The starting design was a 70-residue minibinder that lay against profilin, an actin-binding protein, along its second helix.

Target sequence: MAGWNAYIDNLMADGTCQDAAIVGYKDSPSVWAAVPGKTFVNITPAEVDILVGKDRSSFFVNGLTLGGQKCSVIRDSLLQDGEFTMDLRTKSTGGAPTFNITVTMTAKTLVLLMEINVHLPKFDQDFFFSFLVKLGV

Starting design: MAELFSIDEEKLRKLMKAYREAVNEIRSSGLSPAEKEIEIARARAKFWLALIAMHIREMEEEEEEEEEEQ

The two are predicted to dock like this:
Amino acid sequence: MAGWNAYIDNLMADGTCQDAAIVGYKDSPSVWAAVPGKTFVNITPAEVDILVGKDRSSFFVNGLTLGGQKCSVIRDSLLQDGEFTMDLRTKSTGGAPTFNITVTMTAKTLVLLMEINVHLPKFDQDFFFSFLVKLGV
Amino acid sequence: MAELFSIDEEKLRKLMKAYREAVNEIRSSGLSPAEKEIEIARARAKFWLALIAMHIREMEEEEEEEEEEQ
């Protein structure tokens, strides 16, 4: 699992995300890598089961939680071939800001990010090209 | 990482094209400048997520092929 943390570091380095995680959803769900001390590191097996579950409608009415953070489901294409994405937004009480969450599914993992809601830092083109080199492009 | 690279150039090109199209659509929209900046940041975050997921899917495909050969 040490290699999974490199994905988290890459997601966080661009400055567009405040939290990220990679979660195994097969058999015994668990967090494989996450930003320490944030929200997604606390994702539970029950929460994962809801995300990948057959019931794709109840969470639009009831919401769901991720690491205990209450969320609204905005759009669900997580189980759709060619899409494999789900969009959520954190719920807030007391005027705290809300943040968008995107979830993507792979054959064995969920990859999650929570976006920032503020002015975007300058795009680091050198870092982006370095990442493309790692992908072999 | 050499075994990843021969497979994915077309997928990467499609992803980069989708990202550029999303940014162009936002820039040409009726959104305010502040809203455009937020939406471009969202598109960029989703682009990074898609890159990571693509890499993971390729690793998973290689593992699946090795298991079938066993």

All structures here were computed, and any effect on binding is a prediction rather than a measurement.

Binder L49 rested on target strand residues T102, T104, V111 and L113, while I52, H55 and I56 met the target helix around Y7. At one end, binder R42, R44 and K46 formed salt bridges with target E115, D14 and D87, respectively. At the other, binder R57, E60 and E63 engaged the target's M105–K108 stretch.

L51A+E60H underperformed the start in silico by a wide margin. Binder L51 had made no steady contact, but E60 had hydrogen-bonded to target T106 and the backbone of A107 and K108. Histidine may suit that loop poorly, though the variant could not be placed reliably enough to tell.

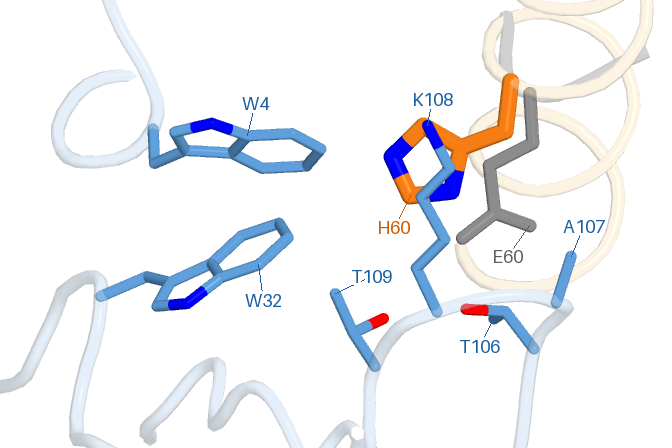
E60H near target T106, A107 and K108, with the old side chain gray, the new one orange and target residues blue. Here and below, any dashes link polar atoms that lie close in one sampled model; the text follows the consensus of the predictions, so the two can differ.

A22H+K46A was expected to be a stronger binder. In a shifted pose, binder H22 reached target F127 and F131 from the first helix, where alanine had made no steady contact. Position 46 gave up target D87 and T102 and settled against F128. A ring at 22 and a small nonpolar group at 46 plausibly suited this aromatic surface, though neither was tested alone. The pair was carried forward as the working design.

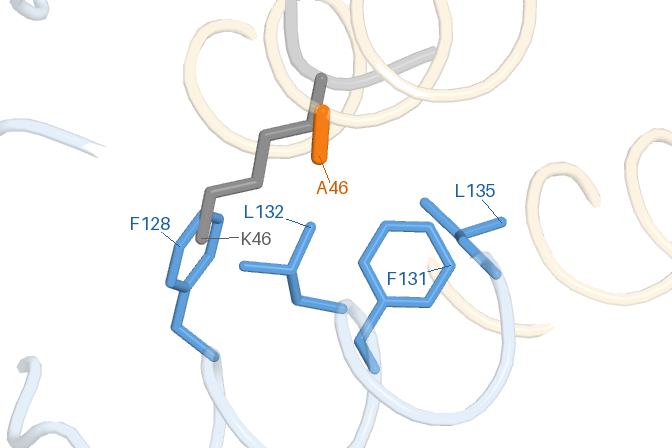
K46A with target F128, F131, L132 and L135, the old binder overlaid on the new pose.

A18T+F47I performed about as well as the working design in silico. Binder T18 lay against target F131, K134 and L135, more fully than alanine had, while I47 only grazed L135. The added contact brought no evident benefit, and the edits were dropped.

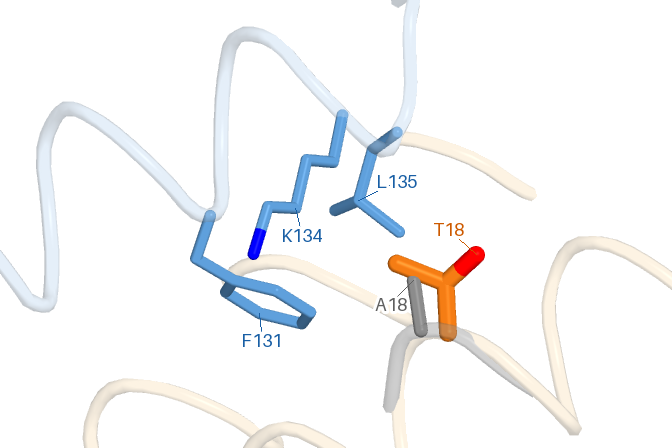
A18T beside target F131, K134 and L135.

M1F+A46V left predicted binding essentially unchanged. Binder position 1 had no steady contact either way. V46 kept target F128 and added F131 and L132, so there appeared to be room for valine but little reward. Neither edit was kept.

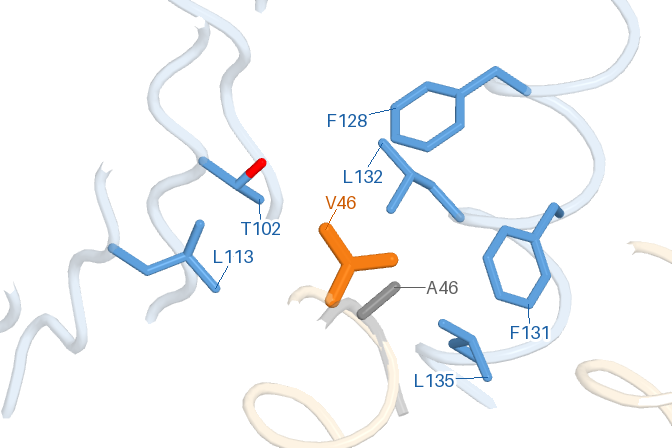
A46V among target residues including F128, F131 and L132.

W48I+H55R was expected to be a much weaker binder than the working design. Binder position 48 moved from target D14 to N10 and L11, and R55 touched W4 in place of histidine's hydrogen bond to Y7. The pose shifted, and binder L49 lost target T102 and T104. The two rings may have helped seat the helix.

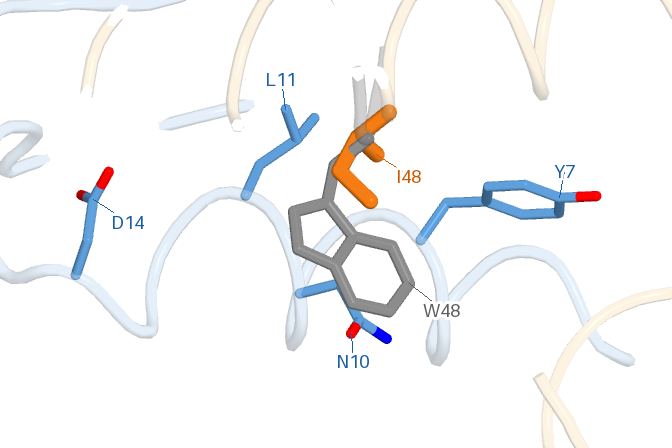
W48I with target Y7, N10, L11 and D14.

K11N+R44Y fell far behind the working design in silico. Binder K11 had only brushed target V137, whereas R44 had paired with D14 and touched T16. Tyrosine still met target D14 but could not form a salt bridge, and binder W48 lost that residue too. The missing charge pair seemed the likelier cause.

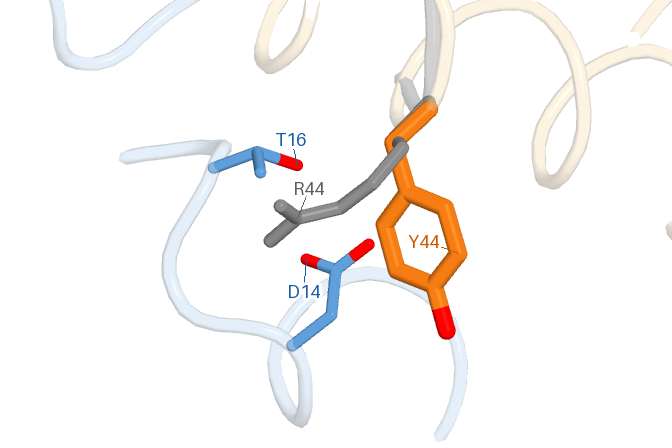
R44Y beside target D14 and T16.

H22L+E39M also underperformed heavily in silico. Binder L22 added target F128 to histidine's contacts with F127 and F131, and position 39 moved from F123 to F128. As the pose shifted, binder I38, R42 and W48 lost their contacts with target N117, E115 and D14, respectively. Extra grease near the phenylalanines may have drawn the binder out of place.

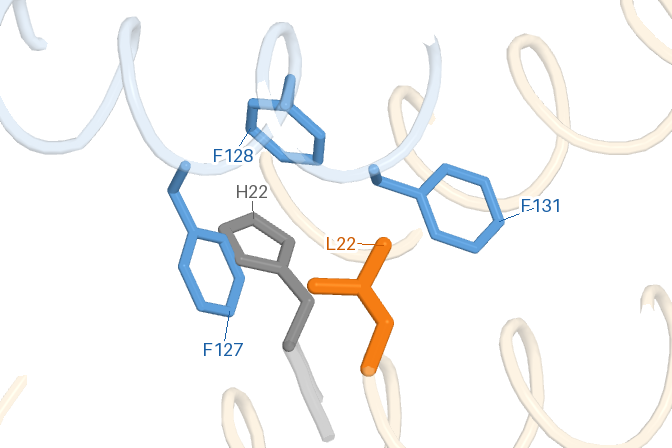
H22L with target F127, F128 and F131.

With E39V+E60R, a far weaker binder was predicted. Binder V39 lost target F123, and R60 retained a touch on A107 but none of glutamate's hydrogen bonds. The pose shifted, taking binder L49 off target T102. Arginine cannot accept hydrogen bonds as a carboxylate does, and its charge probably sat badly near target K108.

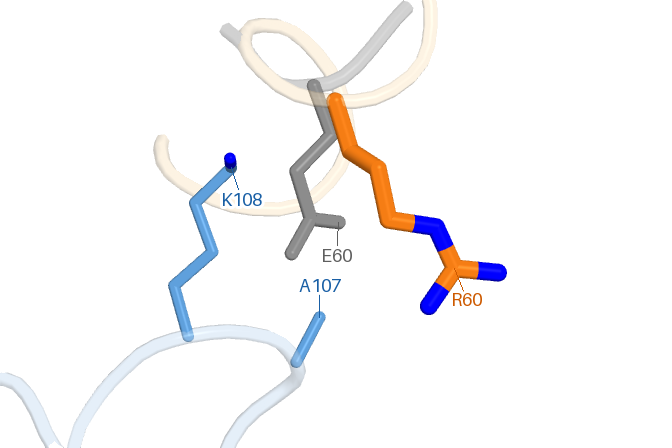
E60R with target A107 and K108, the old binder overlaid on the new pose.

E39I+A46L performed far worse than the working design in silico. Binder I39 made no steady contact where glutamate had met target F123, while L46 spread over D124, F127 and F128. The pose shifted, and binder R42 lost its packing against target E115. Leucine may have been too large where alanine and valine fitted, but the loss at 39 was an equally plausible cause.

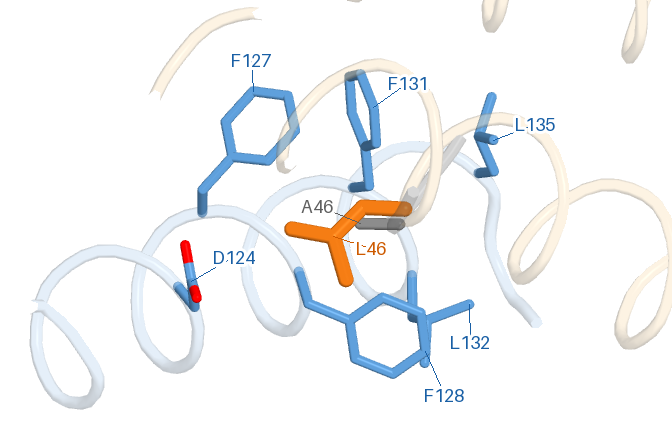
A46L among target residues including D124, F127 and F128.

E3K+E35L was expected to bind about as well as the working design. Binder K3 lost a glancing contact with target M1. L35 merely skimmed target L120, giving up glutamate's salt bridge to K122 and contact with F123, so that bridge appeared dispensable. The edits were not retained.

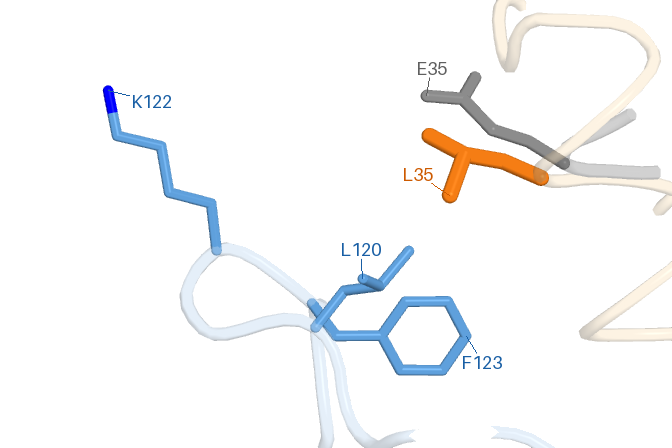
E35L near target L120, K122 and F123.

K11R+E25Q made no appreciable difference in silico and was set aside. The original binder residues had only grazed target V137 and F127, respectively, and their replacements made no steady contact. Little seemed to depend on either touch.

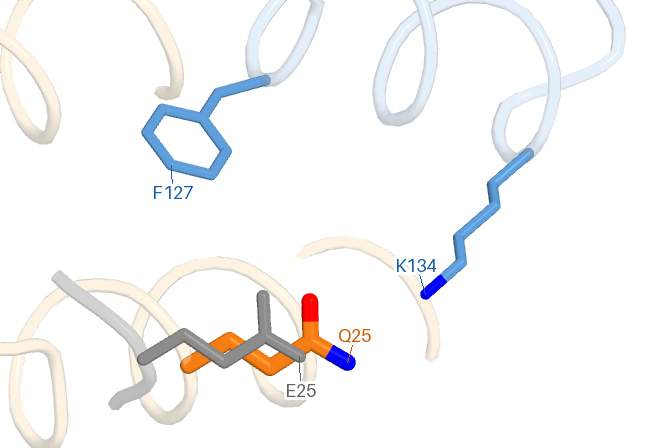
E25Q near target F127 and K134.

L15A+A46V was level with the working design in silico and was not adopted. Shortening binder L15 loosened its contact with target L135, while V46 added L132 alongside F128. Valine had also been neutral with M1F, which suggested that the leucine at 15 contributed little here.

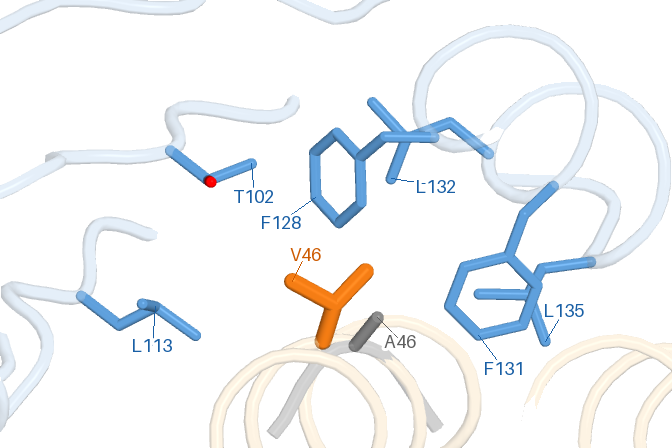
A46V with nearby target residues including F128, L132 and L135.

L31Q+R57K was expected to be a much weaker binder. Binder Q31 lost leucine's contact with target F123. K57 lay against target V137, abandoning arginine's hydrogen bond to the M105 backbone and its contact with T106, and the pose shifted. Lysine preserved the charge, so arginine's reach and hydrogen-bonding geometry may have mattered, as may the lost nonpolar contact at 31.

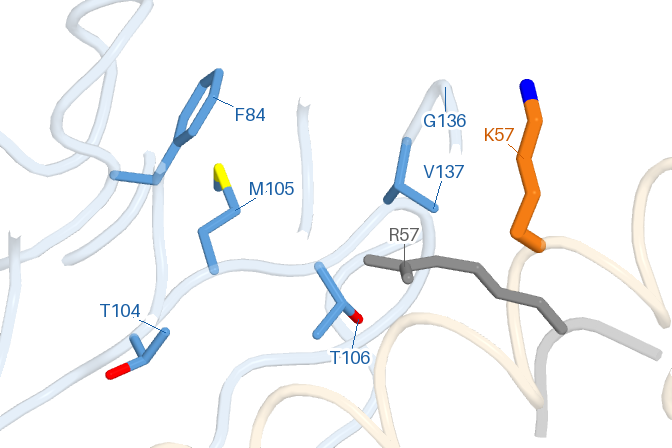
R57K with target residues including M105, T106 and V137.

L15I+A43W underperformed sharply in silico. Binder L15 had rested on target L135 and A43 had just reached F131, but the variant gave no trustworthy pose. Since position 15 had tolerated alanine, crowding by tryptophan was a reasonable, unconfirmed explanation.

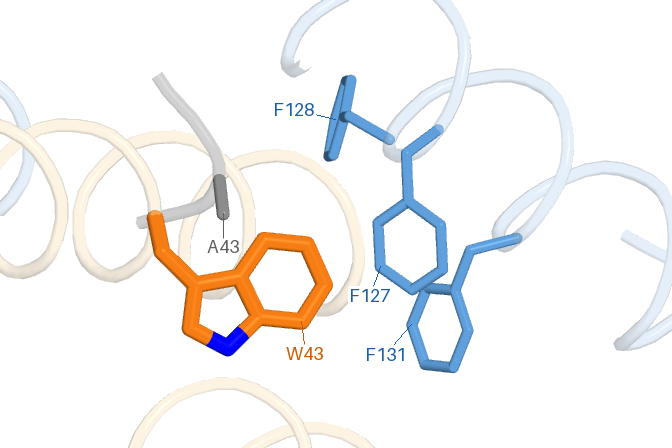
A43W near target F127, F128 and F131.

For L15Q+L49S, predicted binding was far weaker than for the working design. Binder Q15 lost target L135. S49 hydrogen-bonded to target T104 but no longer covered the patch formed with T102, V111 and L113, and the binder adopted a different pose. A small polar group probably could not replace leucine at this central site, though glutamine may have contributed.

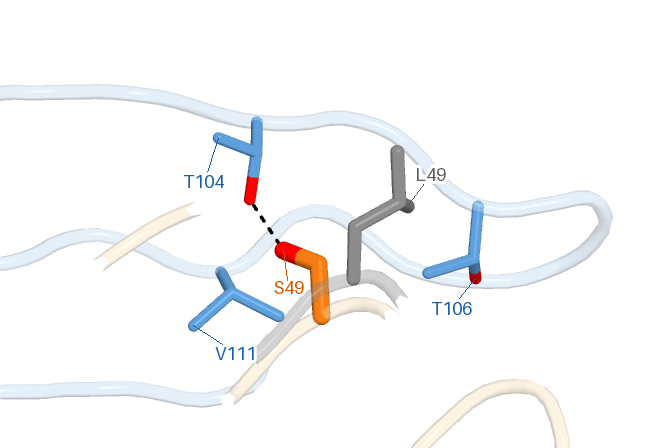
L49S with target T104, T106 and V111, the old binder overlaid on the new pose.

M1F+E39Y matched the working design in silico and was not kept. Binder F1 again found no steady partner. Y39 stayed on target F123, added contact with K122 and hydrogen-bonded to its backbone. The variants with methionine, valine or isoleucine at 39 had all lost F123, so keeping that contact may have mattered more than keeping the charge.

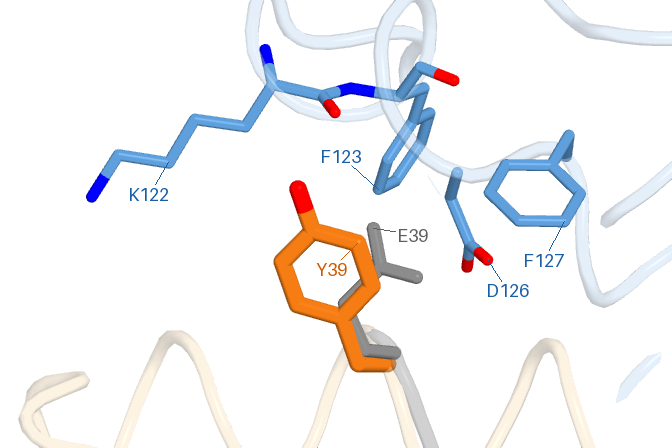
E39Y with target K122, F123, D126 and F127.

M59L+E60D was expected to be neither a stronger nor a weaker binder. Binder position 59 exchanged contact with target W4 for a faint one with Y7. D60 lost target T106 and K108 but still hydrogen-bonded to the A107 backbone, suggesting that a shorter carboxylate sufficed. The working design stayed as it was.

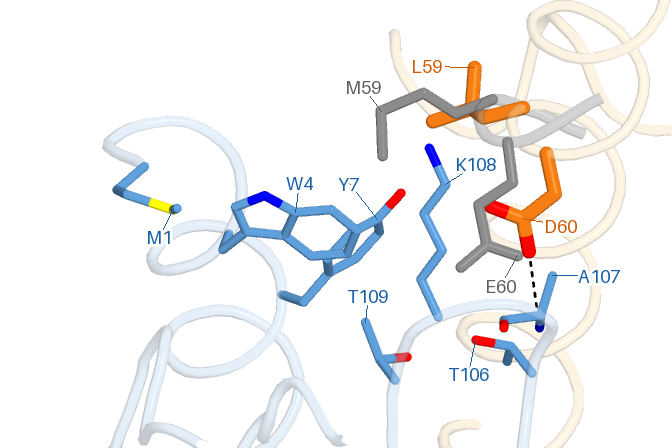
M59L+E60D with target residues including W4, Y7, T106, A107 and K108.

S6P+M54R outperformed the working design in silico. Binder M54 had only skirted target L135, whereas R54 lay against G136 and hydrogen-bonded to the backbone of G136 and V137. Arginine likely suited the exposed backbone oxygens at the end of the target chain. Binder position 6 made no steady contact before or after, but neighboring F5 gained target Y7 and N10, perhaps because proline stiffened the loop. Binder K11 also gained target G136, while L49 lost L113. The two edits could not be credited separately, and both joined the working design.

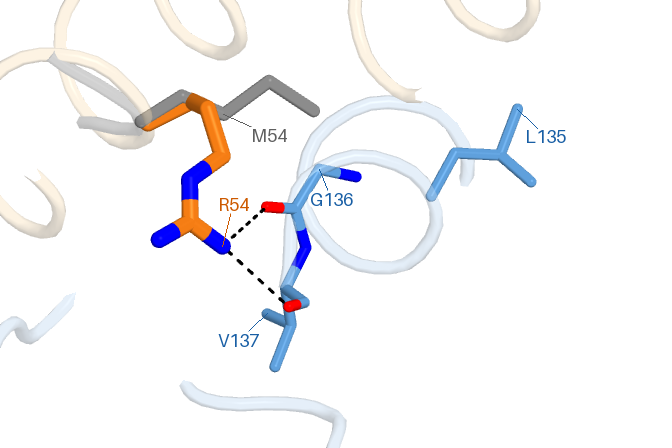
M54R with target L135, G136 and V137.

Y19V+E60Y was expected to be a far weaker binder than the updated working design. Binder position 19 traded light contacts with target F128 and L132 for F131. Y60 leaned on target K108 without glutamate's hydrogen bonds. In the shifted pose, binder F5 lost target N10, and K11 lost G136 and V137. As with histidine and arginine, removing the carboxylate at 60 was a plausible cause.

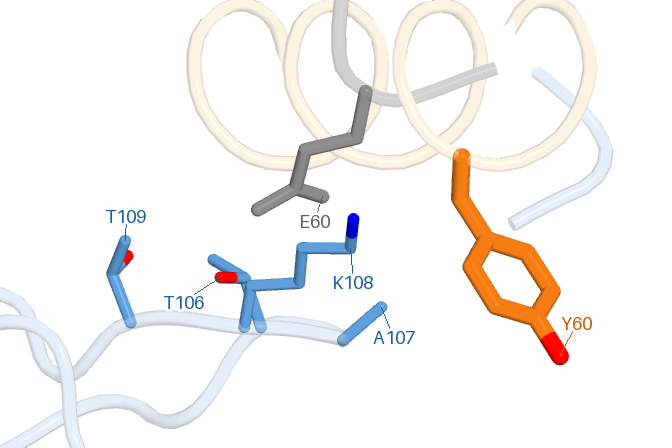
E60Y with target T106, A107, K108 and T109.

The best design overall therefore carried S6P+A22H+K46A+M54R. It was expected to be a much stronger binder than the start, and its interface was modelled with confidence.

Final design: MAELFPIDEEKLRKLMKAYREHVNEIRSSGLSPAEKEIEIARARAAFWLALIARHIREMEEEEEEEEEEQ

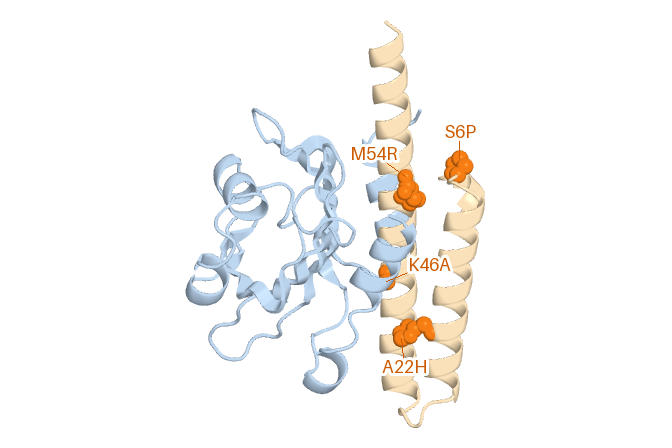
The final complex, with the target pale blue, the binder pale orange and side chains that differ from the start as orange spheres.

Because edits came in pairs, the preferences of single positions remained inferences. The predictions favored a helix with a nonpolar center: binder L49 on target T102, T104 and V111, and W48, I52, H55 and I56 along the target helix bearing Y7 and D14. Against the aromatic surface around target F128, they favored histidine at binder 22, alanine or valine at 46, and a small residue at 43. Glutamate or tyrosine at binder 39 kept contact with target F123.

Around that center, the predictions favored arginines at binder 42 for target E115 and D126, at 44 for D14, at 54 for the G136–V137 backbone and at 57 for T104 and the M105 backbone. They also favored a carboxylate at binder 60 for the target's T106–K108 loop, and proline at 6 in company with R54. They disfavored variants that removed that carboxylate, replaced R44 or R57, swapped out the rings at 48 and 55, made 49 small and polar, or added bulky nonpolar groups beside the target's phenylalanines.